The target was a bacterial acetyltransferase, or possibly one domain of it, with the sequence: MAGNTCIKCAIGIQIGSNCSISWNVTFMDSDFHPWSINGEVKETSSPIVVGDNVWIGNNVIILKGVTIGSGSIIGAGSVVTKNVPENTLVAGNPARIIHKEVSW

The starting binder was a nanobody of 118 residues with the sequence: QVQLQESGGGLVQPGGSLRLSCAASGSFSRIIVIGWYRQVPGKERELVATIGRKGYADFADSARGRFTISRGNAKNTVYLQMNNLKPEDTAVYYCWSLVRSGRFTETWGQGTQVTVSS

Structure prediction before any mutation:
């Protein structure tokens, strides 16, 4: 991990081999405060899993419960709120699929 | 460094066709993915189509079935063939690429206007 990468971890963050994580990346496996819907207290933490050979650009935020598949590229400035399949380029806030079947 | 230059935009009637070209120069061998976004004034740029090193193409739903994307063999050019154009396709079309040179960086062209009106 390079630069001002921040890991805000409540229950766990797993990162595979040969990943490149750029500066100012935030891994948030928790909302860090309780909340409820219709009187039911909701889960505030879910683990984050990053596969092998993943590139994560600058100023990326990865939220709780997200799995990033191996070989994927996360574009700079993205907010990743959903799982990213293997070998997929995503970008944006919220992150959207840009190209499947990337190789790098 | 990679530079991108679009051409081929213009005015066309509904149902017509246009072919956009994007010429890449500089370190274009480092391009991982190249393609097209479009922007309607007042809205965010939206993805249209991309093509990777292996020639696989991806399309936004709005483009699927009407547009094709291809890469010239001996030239550093990517083409977007747009068929059955609709007024909703009116936008500035930007060539875009993801480039690896140590890091992954984005490169954008200056854009070409496509106008679909009767």
């Amino acid at each position: 991990m390079a630069g001002n990468t921040c890991i805000k971890c409540a229950i766990g963050i797993q990162i595979g081999s040969n990943c490149s994580i750029s500066w100012n990346v935030t891994f948030m496996d928790s909302d860090f405060h309780p909340w409820s819907i219709n009187g039911e207290v909701k889960e505030t933490s879910s683990p984050i899993v990053v596969g092998d050979n993943v590139w994560i650009g600058n100023n990326v935020i990865i939220l709780k419960g997200v799995t990033i598949g191996s070989g994927s590229i996360i574009g700079a400035g993205s907010v990743v709120t959903k799982n990213v399949p293997e070998n997929t380029l995503v970008a944006g806030n919220p992150a959207r699929i840009i190209h499947k079947e990337v190789s790098w | 460094q990679v530079q991108l230059q679009e051409s081929g935009g213009g005015l066309v009637q509904p149902g017509g066709s246009l072919r956009l070209s994007c010429a890449a120069s500089g370190s274009f061998s480092r391009i991982i993915v190249i393609g097209w976004y479009r922007q309607v004034p007042g809205k965010e740029r939206e993805l249209v189509a991309t093509i990777g090193r292996k020639g696989y193409a991806d399309f936004a739903d709005s483009a699927r079935g009407r547009f094709t994307i291809s890469r010239g063999n001996a030239k550093n050019t990517v083409y977007l063939q747009m068929n059955n154009l609709k007024p909703e396709d009116t936008a500035v079309y930007y060539c875009w690429s993801l480039v690896r040179s140590g890091r992954f960086t984005e490169t954008w062209g200056q854009g070409t206007q496509v106008t679909v009106s009767s």

Residues were numbered sequentially along each chain, not by an antibody scheme. The site on the target included the strand residues L89 and I97 to K100, the loop running on from E101 to W104, and further loop residues at W23, W55 to G57 and I73 to A76. The starting binder met the target's I98 to E101 largely through CDR2, while CDR3 lay against hydrophobic residues including the target's W55, I73 and L89. Structures and outcomes alike were computed, not measured in an assay. Each mutant was made from, and compared with, the current lead, initially the starting binder.

With G52S in CDR2, the predicted hold of the binder on the target loosened greatly. The glycine backbone had formed a hydrogen bond with target H99, whereas the serine mutant could not be placed reliably. Glycine permits close approaches and backbone angles that other residues resist, and either property may have mattered here.

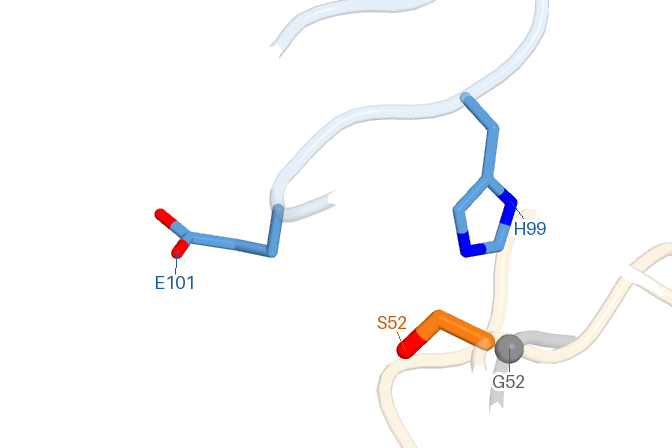
The site of binder edit G52S beside target H99 and E101, with the old side chain gray, the new one orange and target residues blue, as in all the close-ups. The close-ups each come from a single predicted structure, whose polar contacts are dashed; the text follows the consensus of the predictions, so the two can differ.

The CDR3 mutant F104W was predicted to bind less well than the current lead. The phenylalanine had rested against the target's W55, I73 and W104, and no dependable binding arrangement emerged with tryptophan. Both side chains are aromatic, so the larger ring system was perhaps a poor match for the available space.

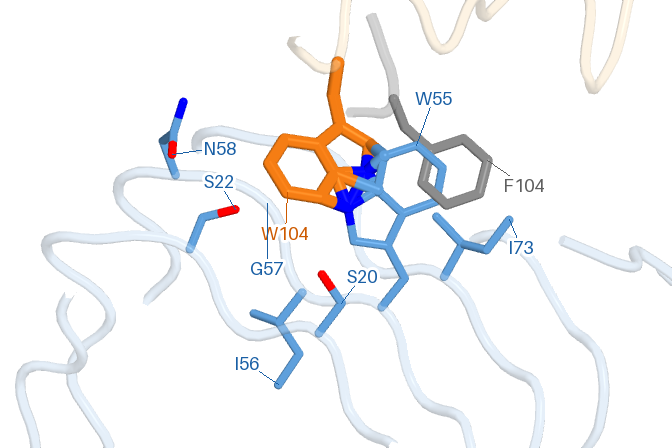
Binder edit F104W among target residues including W55, G57, N58 and I73.

In this binder, D58E in CDR2 did not appreciably alter predicted binding. Aspartate had made hydrogen bonds to target H99 and the backbone of target K100, along with a salt bridge to that lysine. The longer glutamate kept only the packing against these residues, which suggested that those polar bonds were not indispensable.

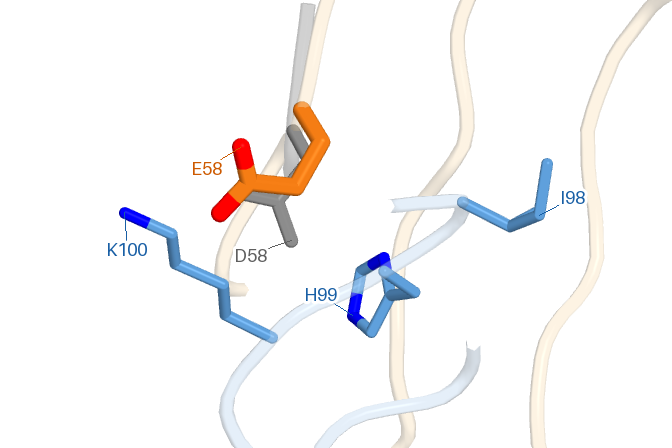
Binder edit D58E beside target I98, H99 and K100.

Together, I32A in CDR1 and D58N in CDR2 were expected to lower affinity for the target sharply. The isoleucine had only grazed target S103, while the aspartate had bonded to target H99 and K100. The double mutant had no trustworthy placement, and the effect of shortening one side chain could not be separated from that of neutralizing the other.

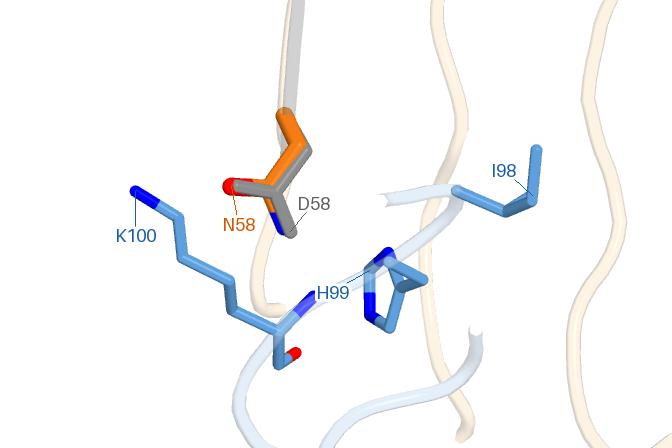
Binder edit D58N, overlaid on the earlier design's pose, with target I98, H99 and K100.

With I32V, the modelled hold on the target tightened. Where isoleucine had brushed target S103, valine settled against target W104. Removing one carbon while keeping a branched, nonpolar side chain may have let CDR1 sit more comfortably by the indole ring. This mutant became the current lead.

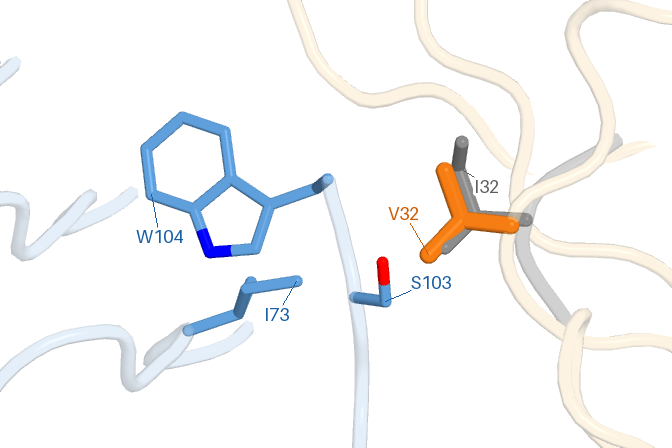
Binder edit I32V with target I73, S103 and W104.

Compared with that lead, the CDR2 mutant T50L fared far worse in the prediction. Threonine had packed against target H99 and formed hydrogen bonds with both that residue and the backbone of target I98. Leucine is bulkier and has no hydroxyl, which plausibly explained why no convincing complex was obtained.

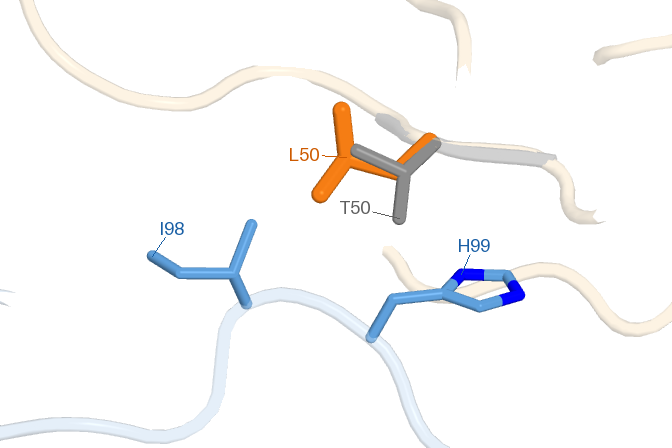
Binder edit T50L, overlaid on the earlier design's pose, with target I98 and H99.

The edit F104M boosted predicted binding. Phenylalanine had contacted the target's W55, I73 and W104; methionine kept W55 and exchanged the others for target G57, I74, G75 and A76. A slender, flexible hydrophobic chain probably followed this glycine-rich surface better than the rigid rings of phenylalanine or tryptophan. Elsewhere in CDR3, binder R100 gained packing against target W55, and binder R103 against target W23. The edit was carried forward with I32V.

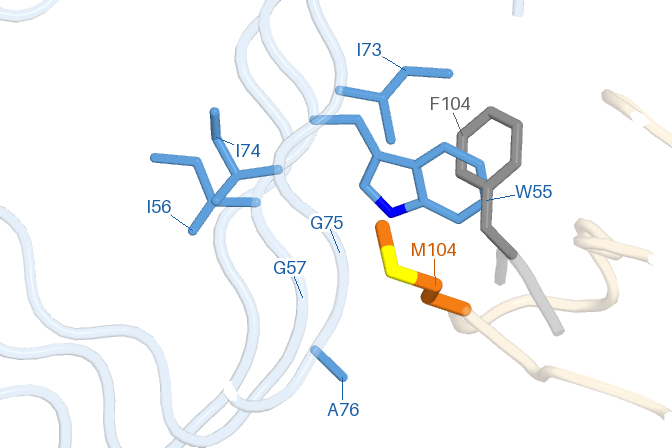
Binder edit F104M with target W55 to G57 and I73 to A76.

The paired CDR2 edits Y56H and D58T were expected to raise affinity for the target. Histidine lay against target E101, as tyrosine had. Threonine preserved the hydrogen bonds to target H99 and the K100 backbone, and still packed against H99, though no longer against K100. These contacts offered no clear reason for the gain, and neither edit could be credited alone. Both entered the current lead.

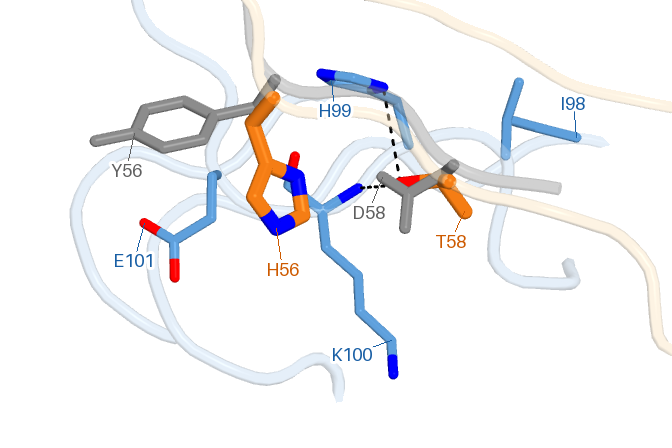
Binder edits Y56H and D58T along target I98 to E101.

With R103I in CDR3, the computed hold on the target was essentially unchanged. Isoleucine leaned on target W23 just as arginine had, so that contact apparently did not require a positive charge. The current lead kept its arginine.

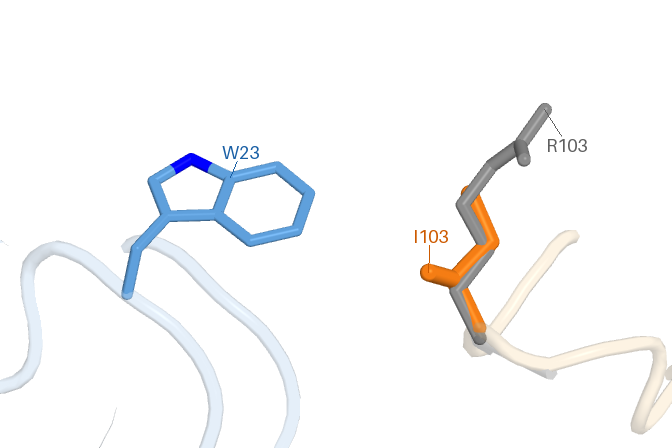
Binder edit R103I beside target W23.

The CDR1 mutant V33Y was predicted to be far poorer than the current lead. Valine had fitted against target L89 and H99, but with tyrosine the position of the binder became uncertain. The large phenolic side chain probably exceeded the room available beside these strand residues.

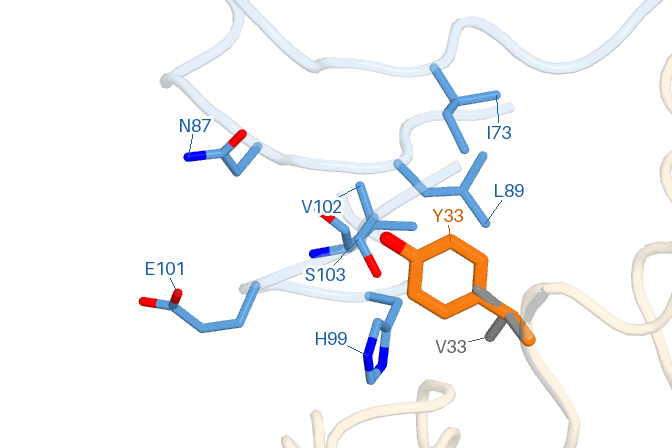
Binder edit V33Y, overlaid on the earlier design's pose, with target residues including I73, L89, H99 and V102.

In this binder, the CDR3 edits W96Y and M104N together greatly reduced predicted binding. Tryptophan had packed against target I98, whereas the smaller tyrosine only skimmed target L89 and I98. Asparagine retained methionine's contacts with target W55 and G57 and added a hydrogen bond to the backbone of target I74, but lost G75 and A76. The new bond seemingly did not make up for the diminished hydrophobic packing, although the share of each edit remained unknown.

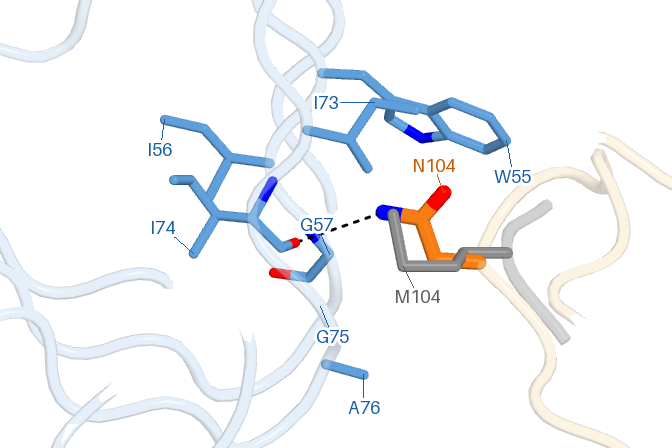
Binder edit M104N with target W55 to G57 and I73 to A76.

H56S in the binder was expected to leave affinity for the target about the same. Serine maintained the contact with target E101 that histidine, and tyrosine before it, had made. A ring therefore seemed unnecessary here, but histidine stayed in the current lead.

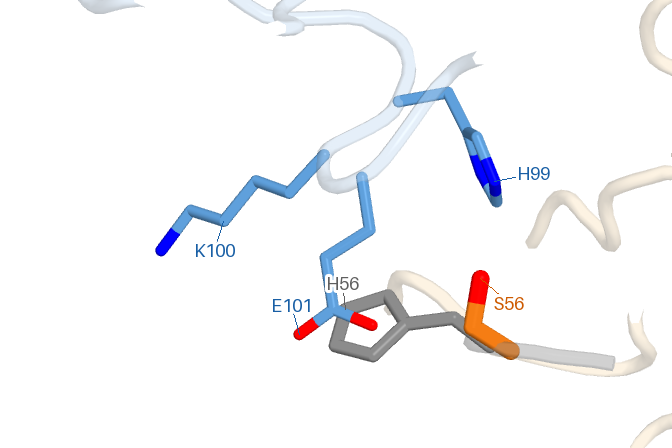
Binder edit H56S beside target H99, K100 and E101.

With I51V in CDR2, the predicted hold on the target scarcely changed, and the edit was not retained. Both isoleucine and valine made only glancing contact with target H99. Although it lay between the hydrogen-bonding binder residues T50 and G52, this side chain appeared to contribute little directly to the interface.

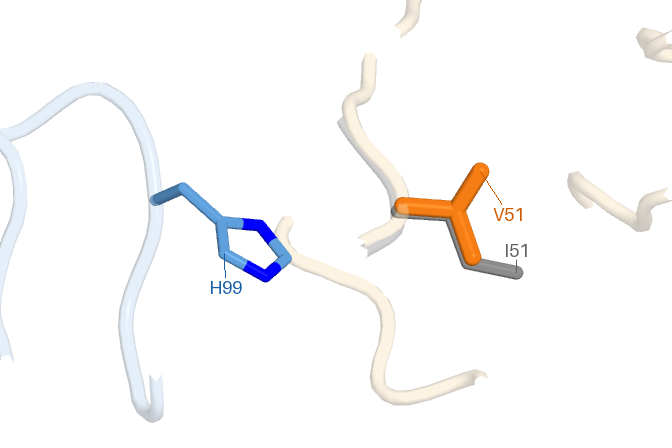
Binder edit I51V near target H99.

Against the current lead, the CDR3 mutant L98V was computed to be much worse. Leucine had spanned target I73 and L89, while valine lost I73 and hardly reached L89. Binder M104 also changed partners, gaining target I73 and losing G57. The extra length of leucine was probably needed to fill this hydrophobic patch, despite the similar chemistry of the two residues.

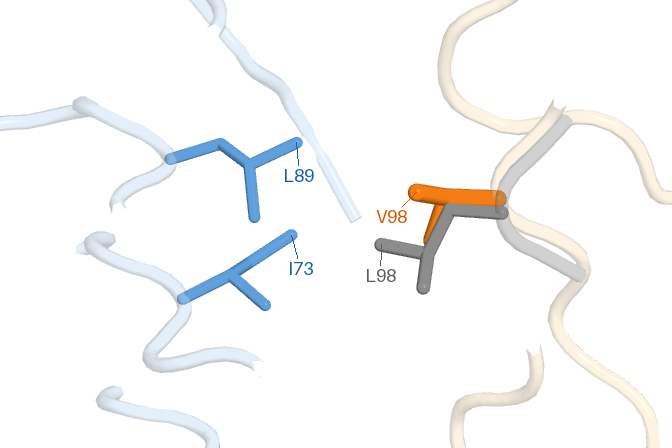
Binder edit L98V with target I73 and L89.

The edit V33G severely reduced modelled binding. It removed the side chain that had rested on target L89 and H99, and no well-defined complex was predicted. Glycine may have left a gap or made CDR1 too flexible. Taken with V33Y, the result suggested that this position needed a side chain close to valine in size.

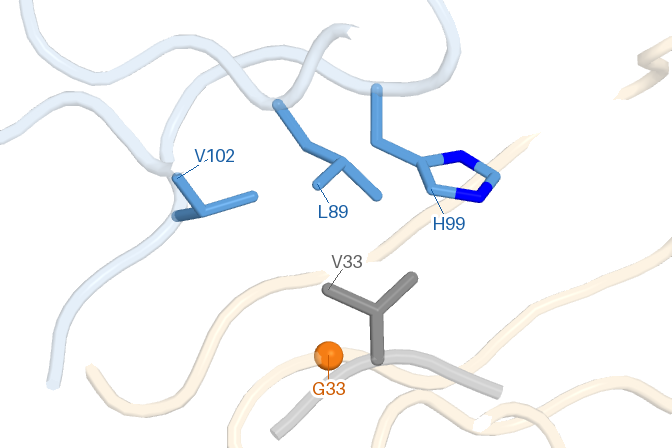
Binder edit V33G with target L89, H99 and V102.

I51L was expected to leave affinity for the target intact. Leucine, like isoleucine and valine, remained at the fringe of target H99, consistent with a position that accepted several aliphatic shapes. The current lead was unchanged.

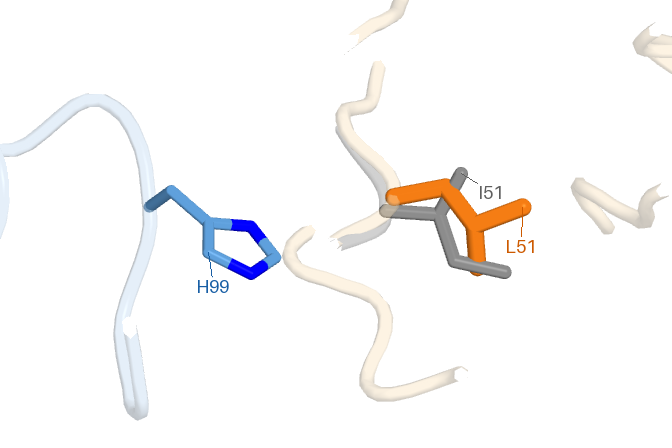
Binder edit I51L near target H99.

With K54W in CDR2, the predicted hold on the target loosened. Lysine had made only marginal contact with target S103, and tryptophan formed a hydrogen bond to it, so the contacts did not explain the decline. Replacing a flexible, charged residue with a bulky aromatic one may have carried some other cost.

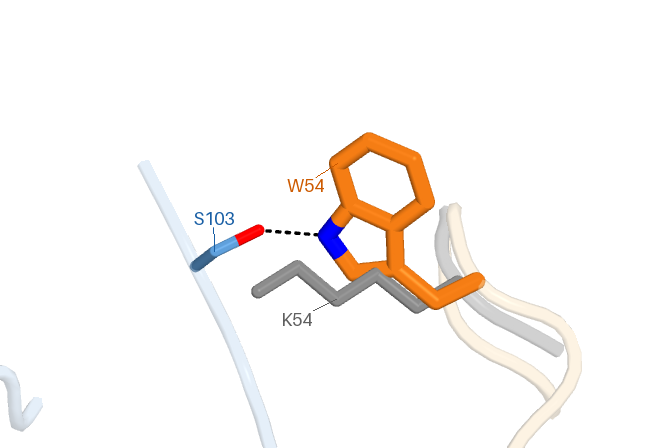
Binder edit K54W beside target S103.

The mutant combining I51D and L98V fell far below the current lead in predicted binding. Isoleucine had lightly touched target H99, and leucine had packed against target I73 and L89; after the edits, the binder could not be positioned with any certainty. Because L98V had already been very damaging alone, the result did not establish whether binder position 51 could accept a charge.

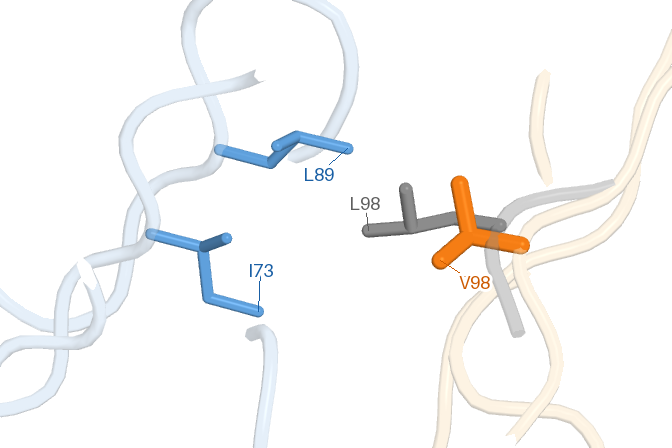
Binder edit L98V in the double mutant, overlaid on the earlier design's pose, with target I73 and L89.

In this binder, V32M in CDR1 strongly reduced predicted binding. In the current lead, valine made only light contacts with the target's W55, I73 and V102 to W104. Methionine packed against target W55, but binder M104 lost target G57, G75 and A76 while gaining I73. The longer side chain may thus have secured its own contact by displacing M104 from a more valuable one.

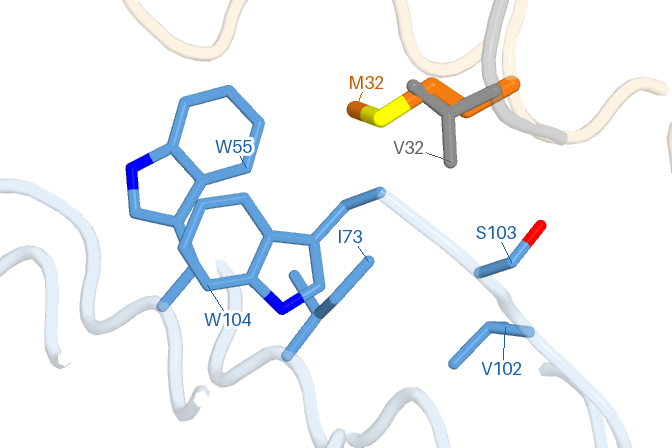
Binder edit V32M with target W55, I73, V102, S103 and W104.

The best design overall carried I32V, Y56H, D58T and F104M. It had a confidently modelled interface and was predicted to bind far better than the starting nanobody. Its sequence was: QVQLQESGGGLVQPGGSLRLSCAASGSFSRIVVIGWYRQVPGKERELVATIGRKGHATFADSARGRFTISRGNAKNTVYLQMNNLKPEDTAVYYCWSLVRSGRMTETWGQGTQVTVSS

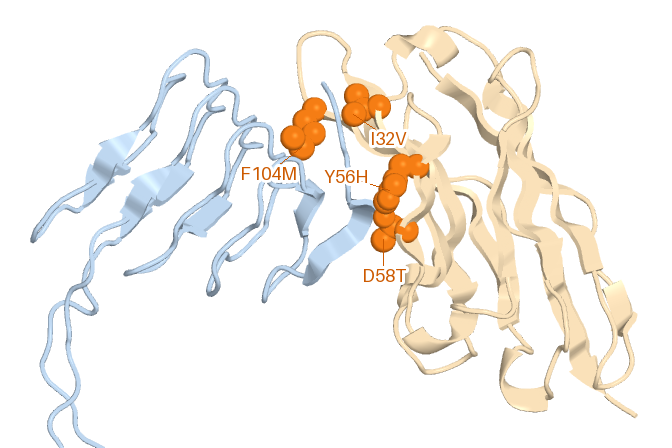
The whole final complex, with the target pale blue, the binder pale orange and the side chains that differ from the start as orange spheres.

Taken together, the predictions favored a binder that met the target's I98 to K100 strand with compact, hydrogen-bonding residues. Binder T50 and G52 were central to this, and neither leucine at 50 nor serine at 52 was tolerated. Binder T58 also bonded to the strand, although its benefit was seen only together with H56. Around these residues, the favored interface was hydrophobic and closely sized: binder V33 against target L89 and H99, binder L98 reaching target I73 and L89, and binder W96 and the framework residue L47 against target I98. Of that pair, W96 was never changed alone and L47 was never changed at all.

At the target loops around W55 and G75, the predictions favored a flexible methionine over an aromatic residue at binder position 104, and valine over isoleucine or methionine at binder position 32. There was more freedom at binder positions 51, 56 and 103, which accepted other aliphatic residues, serine and isoleucine, respectively. The binder edits to avoid were those that added bulk at 32, 33, 50, 52 or 104, placed tryptophan at 54, or shortened the side chain at 33 or 98. A new hydrogen bond or packing contact did not by itself ensure better predicted binding, which appeared to depend more on each side chain fitting its space without disturbing its neighbors.